How does a small helical protein grip a surface that mixes greasy and polar chemistry? This site on a DUF1905 domain-containing protein from Pseudomonadota presents aromatic rings on strands and a loop, alongside prolines, charged side chains and exposed backbone. A binder must cover the rings without leaving polar groups unpartnered. Every structure and outcome here is computed, not measured.

Target sequence: MRASIASSGTQSVYRFRAKLWRWSAGKTAWYFITLPAKVSREVRLVDAGPRRTGFGSLRVEVTLGSSTWQTSIFPSAPLKAYLLPVKAQVRKKEGLLEGRQMNVQLVVRRGG

Starting binder: NEKVEEFVEEAIRLLREYKSGKISAEEFQLELARYYLKNRKNLKREDVQRIVEEIERREQVDESILMQIVLSAIGGFIEEAEKYLKELQ

Each step mutates the baseline, the best binder so far.

## Step 1

Y18F, Q29L, L30V and V48A come together. Binder Y18 packs against target F55 and hydrogen-bonds to its backbone, Q29 bonds to the target backbone at P75 and A77, L30 covers target A77 and P78, and V48 meets target W23 and A25. How would you characterise the outcome?

Predicted binding is greatly impaired, with no reliable pose. Removing hydrogen-bonding groups while shrinking two hydrophobic side chains may undermine several footholds at once.

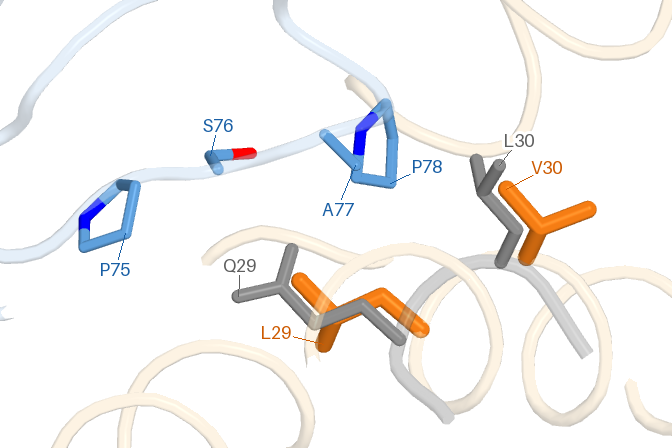
Q29L and L30V overlaid on the earlier pose near target P75 to P78, with old side chains gray, new ones orange and target residues blue. Each close-up shows one of several predicted models, with close polar atoms joined by dashes; the text follows the consensus of the predictions, so the two can differ.

## Step 2

Q29H replaces the amide bonded to target P75 and A77. R45I replaces an arginine that lies against target W23 and bonds to the S24 backbone. What's the verdict?

Very unfavourable, with much weaker predicted binding and no trustworthy placement. Isoleucine's side chain cannot hydrogen-bond, and histidine may not reproduce glutamine's geometry.

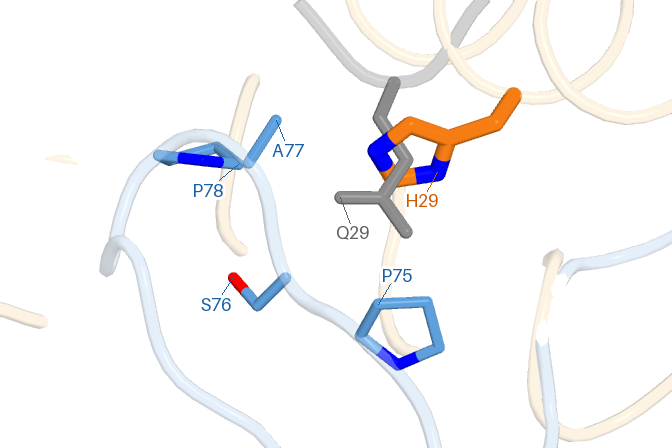
Q29H beside target P75 to P78.

## Step 3

Q29R alters the same backbone-bonding position, while M67V shortens a helix 4 residue touching target F32, F74 and P85. Can this pair be regarded as beneficial?

No, it is predicted to be detrimental, and the pose is uncertain. Arginine may be too long for the backbone site, or valine too short to reach the rings.

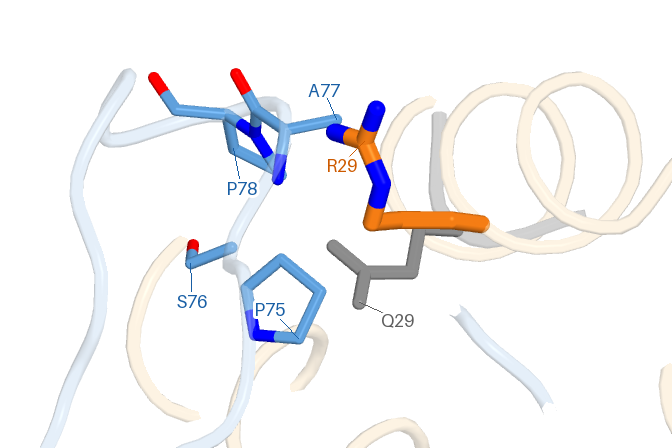
Q29R overlaid on the earlier pose near target P75 to P78.

## Step 4

Q29E and M67F revisit these positions, which face the target's P75 and A77 backbone and its F32, F74 and P85. What happens to binding?

It is impaired in the model. Binder E29 bonds to target S76 and the A77 backbone and touches P78, but loses the P75 bond, plausibly because a carboxylate cannot donate to a carbonyl. Binder F67 exchanges target F32 for W30, which could also contribute.

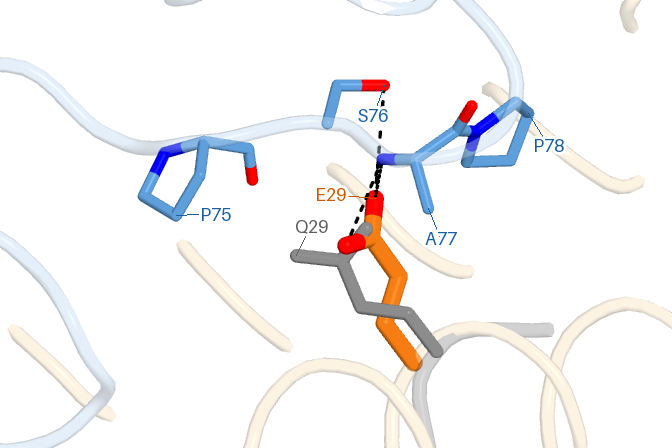
Q29E beside target P75 to P78.

## Step 5

V48W enlarges the helix 3 residue against target W23 and A25. Q68I replaces a helix 4 glutamine against target F55. What's the verdict on these more hydrophobic residues?

Unfavourable: weaker binding is expected. Both keep their partners, but binder E46 and Q49 stop packing on target G26 and T28, respectively. The bulky tryptophan may nudge helix 3 away.

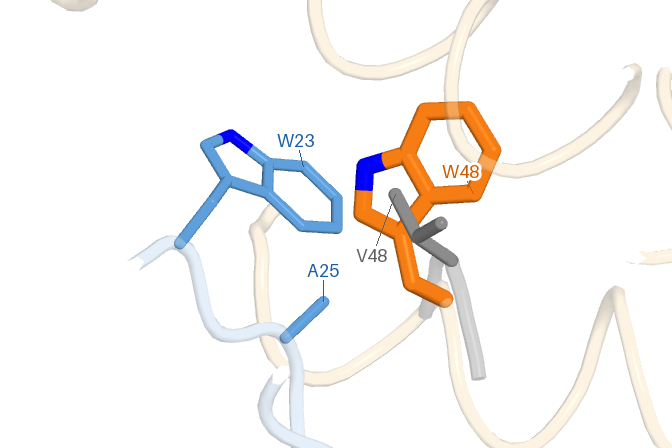
V48W beside target W23 and A25.

## Step 6

L30I reshapes the leucine over target A77 and P78, and V70M lengthens the valine on target W30. Does this benefit engagement?

No, the prediction is detrimental. Binder M70 adds target W23 and F32, but I30 only grazes A77. Binder V48 also loses target A25, Q49 its bond to the target K27 backbone, and E63 its salt bridge with target K87. The extra aromatic coverage apparently fails to compensate.

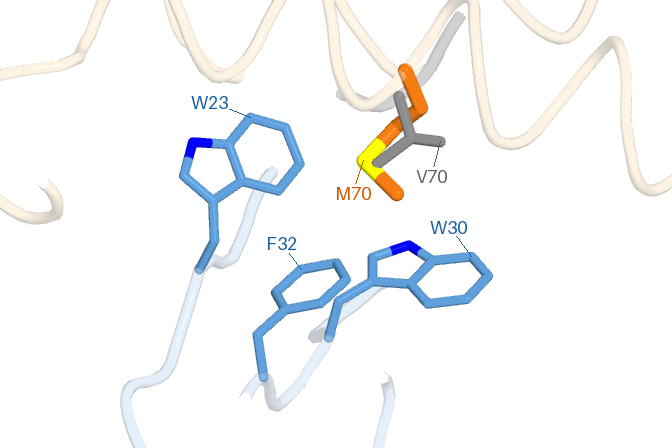
V70M among target W23, W30 and F32.

## Step 7

R45K changes the arginine contacting target W23 and the S24 backbone, and Q68S shrinks the glutamine on target F55. How is binding affected?

Predicted binding improves, and both mutations enter the baseline. Binder K45 keeps W23 without the S24 bond in this model, and S68 still touches F55. Binder Q29, E63 and L71 gain packing on target A77, F74 and S76, respectively, while the E63 salt bridge and the contacts of binder M67 with P85 and E26 with A77 fade. Smaller side chains may let the helices settle differently, though neither mutation is tested alone.

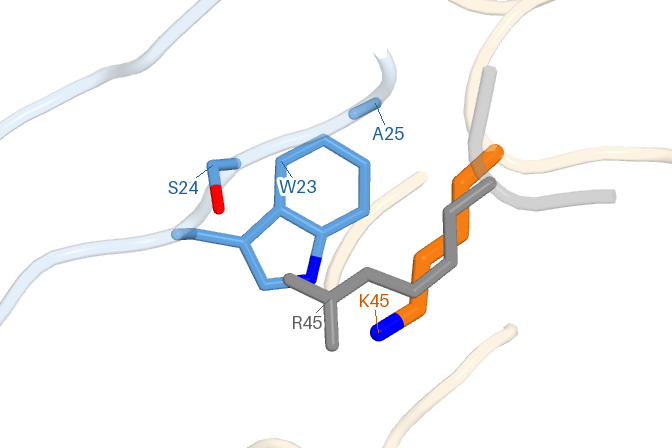
R45K beside target W23, S24 and A25.

## Step 8

Y18W enlarges a ring against target F55, and M67A trims the methionine on target F32 and F74. What's the verdict?

Strongly unfavourable for predicted binding, with no dependable pose. Tryptophan could crowd F55, while alanine probably leaves a gap where methionine's flexible chain fitted.

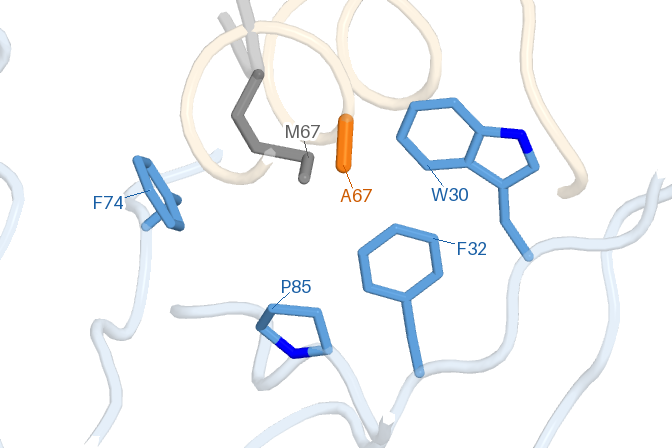
M67A near target W30, F32, F74 and P85.

## Step 9

A25F, M67F, I74G and Y84F arrive together. Binder A25 touches target F55, M67 meets target F32 and F74, I74 lies among target W21, W23 and F32, and Y84 has no steady partner. Is the combination beneficial?

No, it is computed to be highly detrimental, and the binder finds no convincing position. Glycine removes an aromatic-facing side chain and tends to weaken helices, but any of these mutations could contribute.

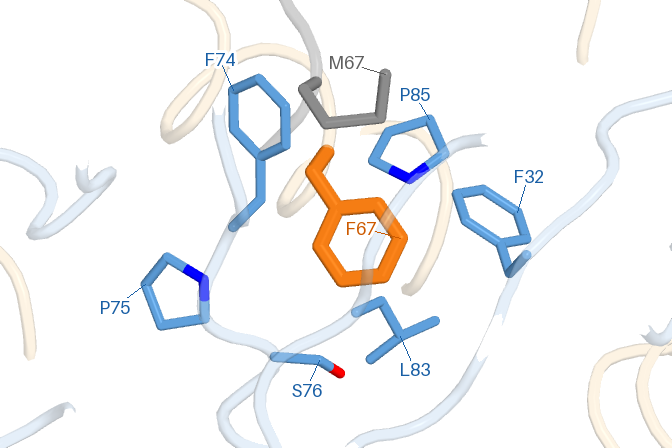
M67F overlaid on the earlier pose near target F32, F74, L83 and P85.

## Step 10

I74T puts a polar residue in place of the isoleucine among target W21, W23 and F32. L88I changes a helix 5 residue lacking stable target contact. How would you describe the result?

Modelled binding is severely impaired. Binder T74 retains only W23, although I88 reaches target K19 and L71 gains target L83. Threonine is probably too small and polar for this aromatic cluster.

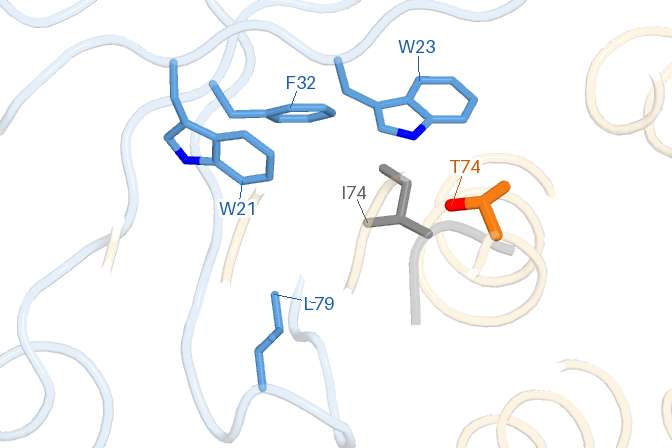
I74T near target W21, W23, F32 and L79.

## Step 11

A25F and I74G now appear by themselves, replacing the alanine on target F55 and the isoleucine on target W21, W23 and F32. What's the verdict?

Very unfavourable, with far weaker predicted binding and no settled pose. The loss in step 9 therefore does not require M67F or Y84F. Together with step 10, this suggests that position 74 needs hydrophobic bulk, though binder F25 might also clash.

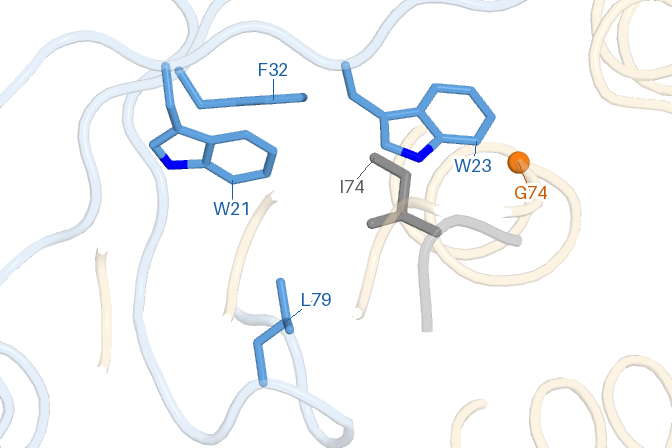
I74G overlaid on the earlier pose near target W21, W23, F32 and L79.

## Step 12

Q29H replaces the glutamine that bonds to the target's P75 and A77 backbone and packs on A77. Y84F removes a hydroxyl with no steady target partner. Does engagement benefit?

No, predicted binding suffers greatly, and the placement is unreliable. Position 29 is the likelier cause, since every replacement there accompanies a loss. Glutamine's flexible amide, both donor and acceptor, seems hard to imitate.

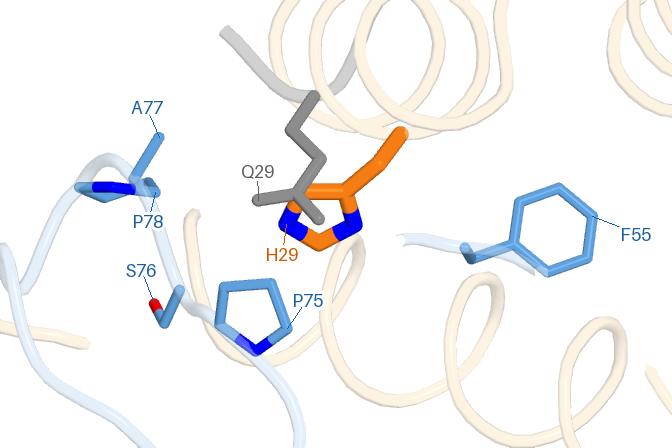
Q29H near target F55 and P75 to P78.

## Step 13

Y18Q replaces the ring on target F55, and E26D shortens a glutamate that just brushes target A77. E56K and L66V alter residues without lasting target contacts. How does binding respond?

It improves in the prediction, and all four mutations join the baseline. Binder D26 forms a salt bridge with target R44 and packs on A77. Q18 keeps F55, which binder L15 now touches too, while K56 and V66 remain unengaged. Better charge pairing and a closer fit around F55 are plausible explanations, but neither is isolated.

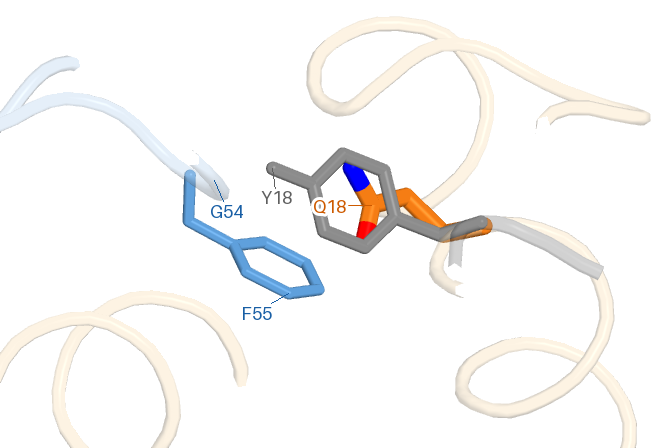
Y18Q beside target G54 and F55.

## Step 14

F7A in helix 1 and Y36F in helix 2 change residues with no steady hold on the target. What's the verdict?

Favourable: computed binding improves, and both are carried forward. Neither new residue engages the target, but binder I78 gains target W23. The contacts do little to explain this result; the binder's internal packing may shift.

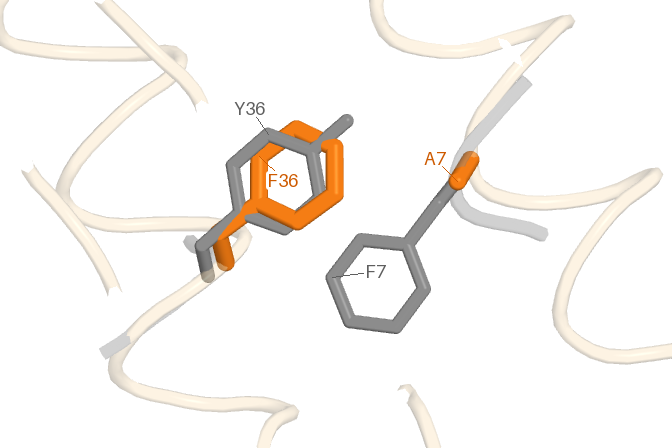
F7A and Y36F, with no target residue close enough to draw.

## Step 15

I23L in a loop and E27M in helix 2 also change residues without persistent target contacts. Can they be considered beneficial?

No, they are predicted to be essentially inconsequential, so the baseline stays. Neither gains a partner, and binder I78 loses target W23, suggesting that this contact alone is not decisive.

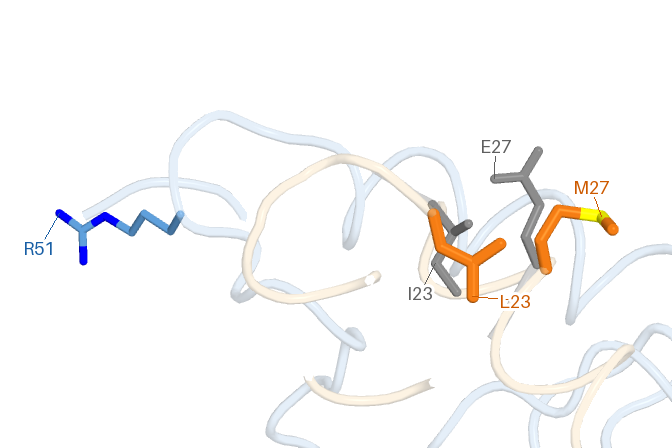
I23L and E27M, shown with target R51.

## Step 16

L30W enlarges the leucine on target A77 and P78, while S68D puts a charge on the serine against target F55. What is the effect on binding?

Predicted binding is sharply impaired. The pose shifts, neither new residue holds a contact, and binder L15, Q18 and F28 all leave F55. Binder Y84 instead meets target W21, and L85 meets target T34 and L79. Tryptophan may not fit, and aspartate is probably costly to bury against a ring.

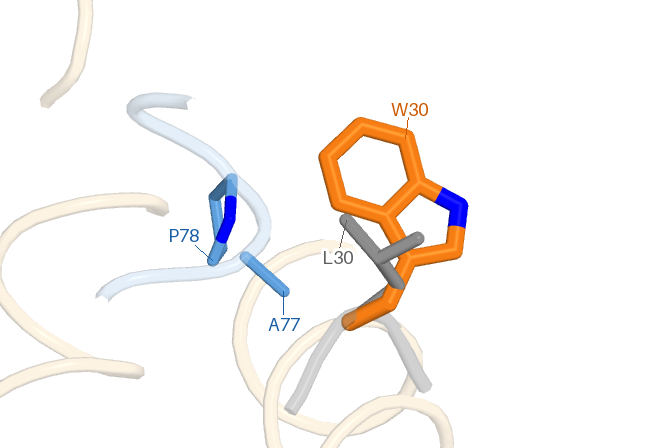
L30W near target A77 and P78.

## What the target wants

The best design comes from step 14 and carries F7A, Y18Q, E26D, Y36F, R45K, E56K, L66V and Q68S. Its predicted binding is far better than the start's, with a confidently modelled interface.

Final binder: NEKVEEAVEEAIRLLREQKSGKISADEFQLELARYFLKNRKNLKKEDVQRIVEEIKRREQVDESIVMSIVLSAIGGFIEEAEKYLKELQ

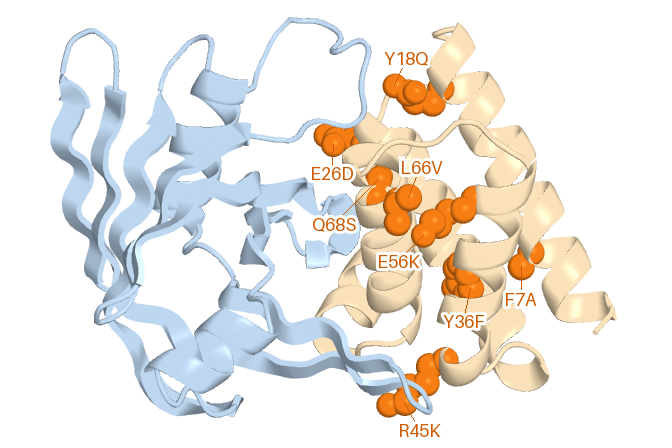
The final complex, with the target pale blue, the binder pale orange and side chains differing from the start as orange spheres.

The predictions favour enclosing target F55 with binder L15, Q18, A25, F28, I65 and a small, uncharged S68. Along helix 4, they favour medium-sized hydrophobic residues: M67 on target F32 and F74, V70 on W30, L71 on F32 and F74, and I74 on W23 and F32.

On helix 2, they favour glutamine at 29 for the target's P75 and A77 backbone, leucine at 30 over A77 and P78, and aspartate at 26 opposite R44. Binder K45 rests on target W23 and, in the final model, bonds to the S24 backbone. Helix 5 adds contacts along target P78 to K80.

The models argue against replacing binder Q29 or M67, shrinking I74, charging position 68, or forcing larger rings into 18, 25, 30 or 48. Because the mutations come in groups, each preference remains an inference.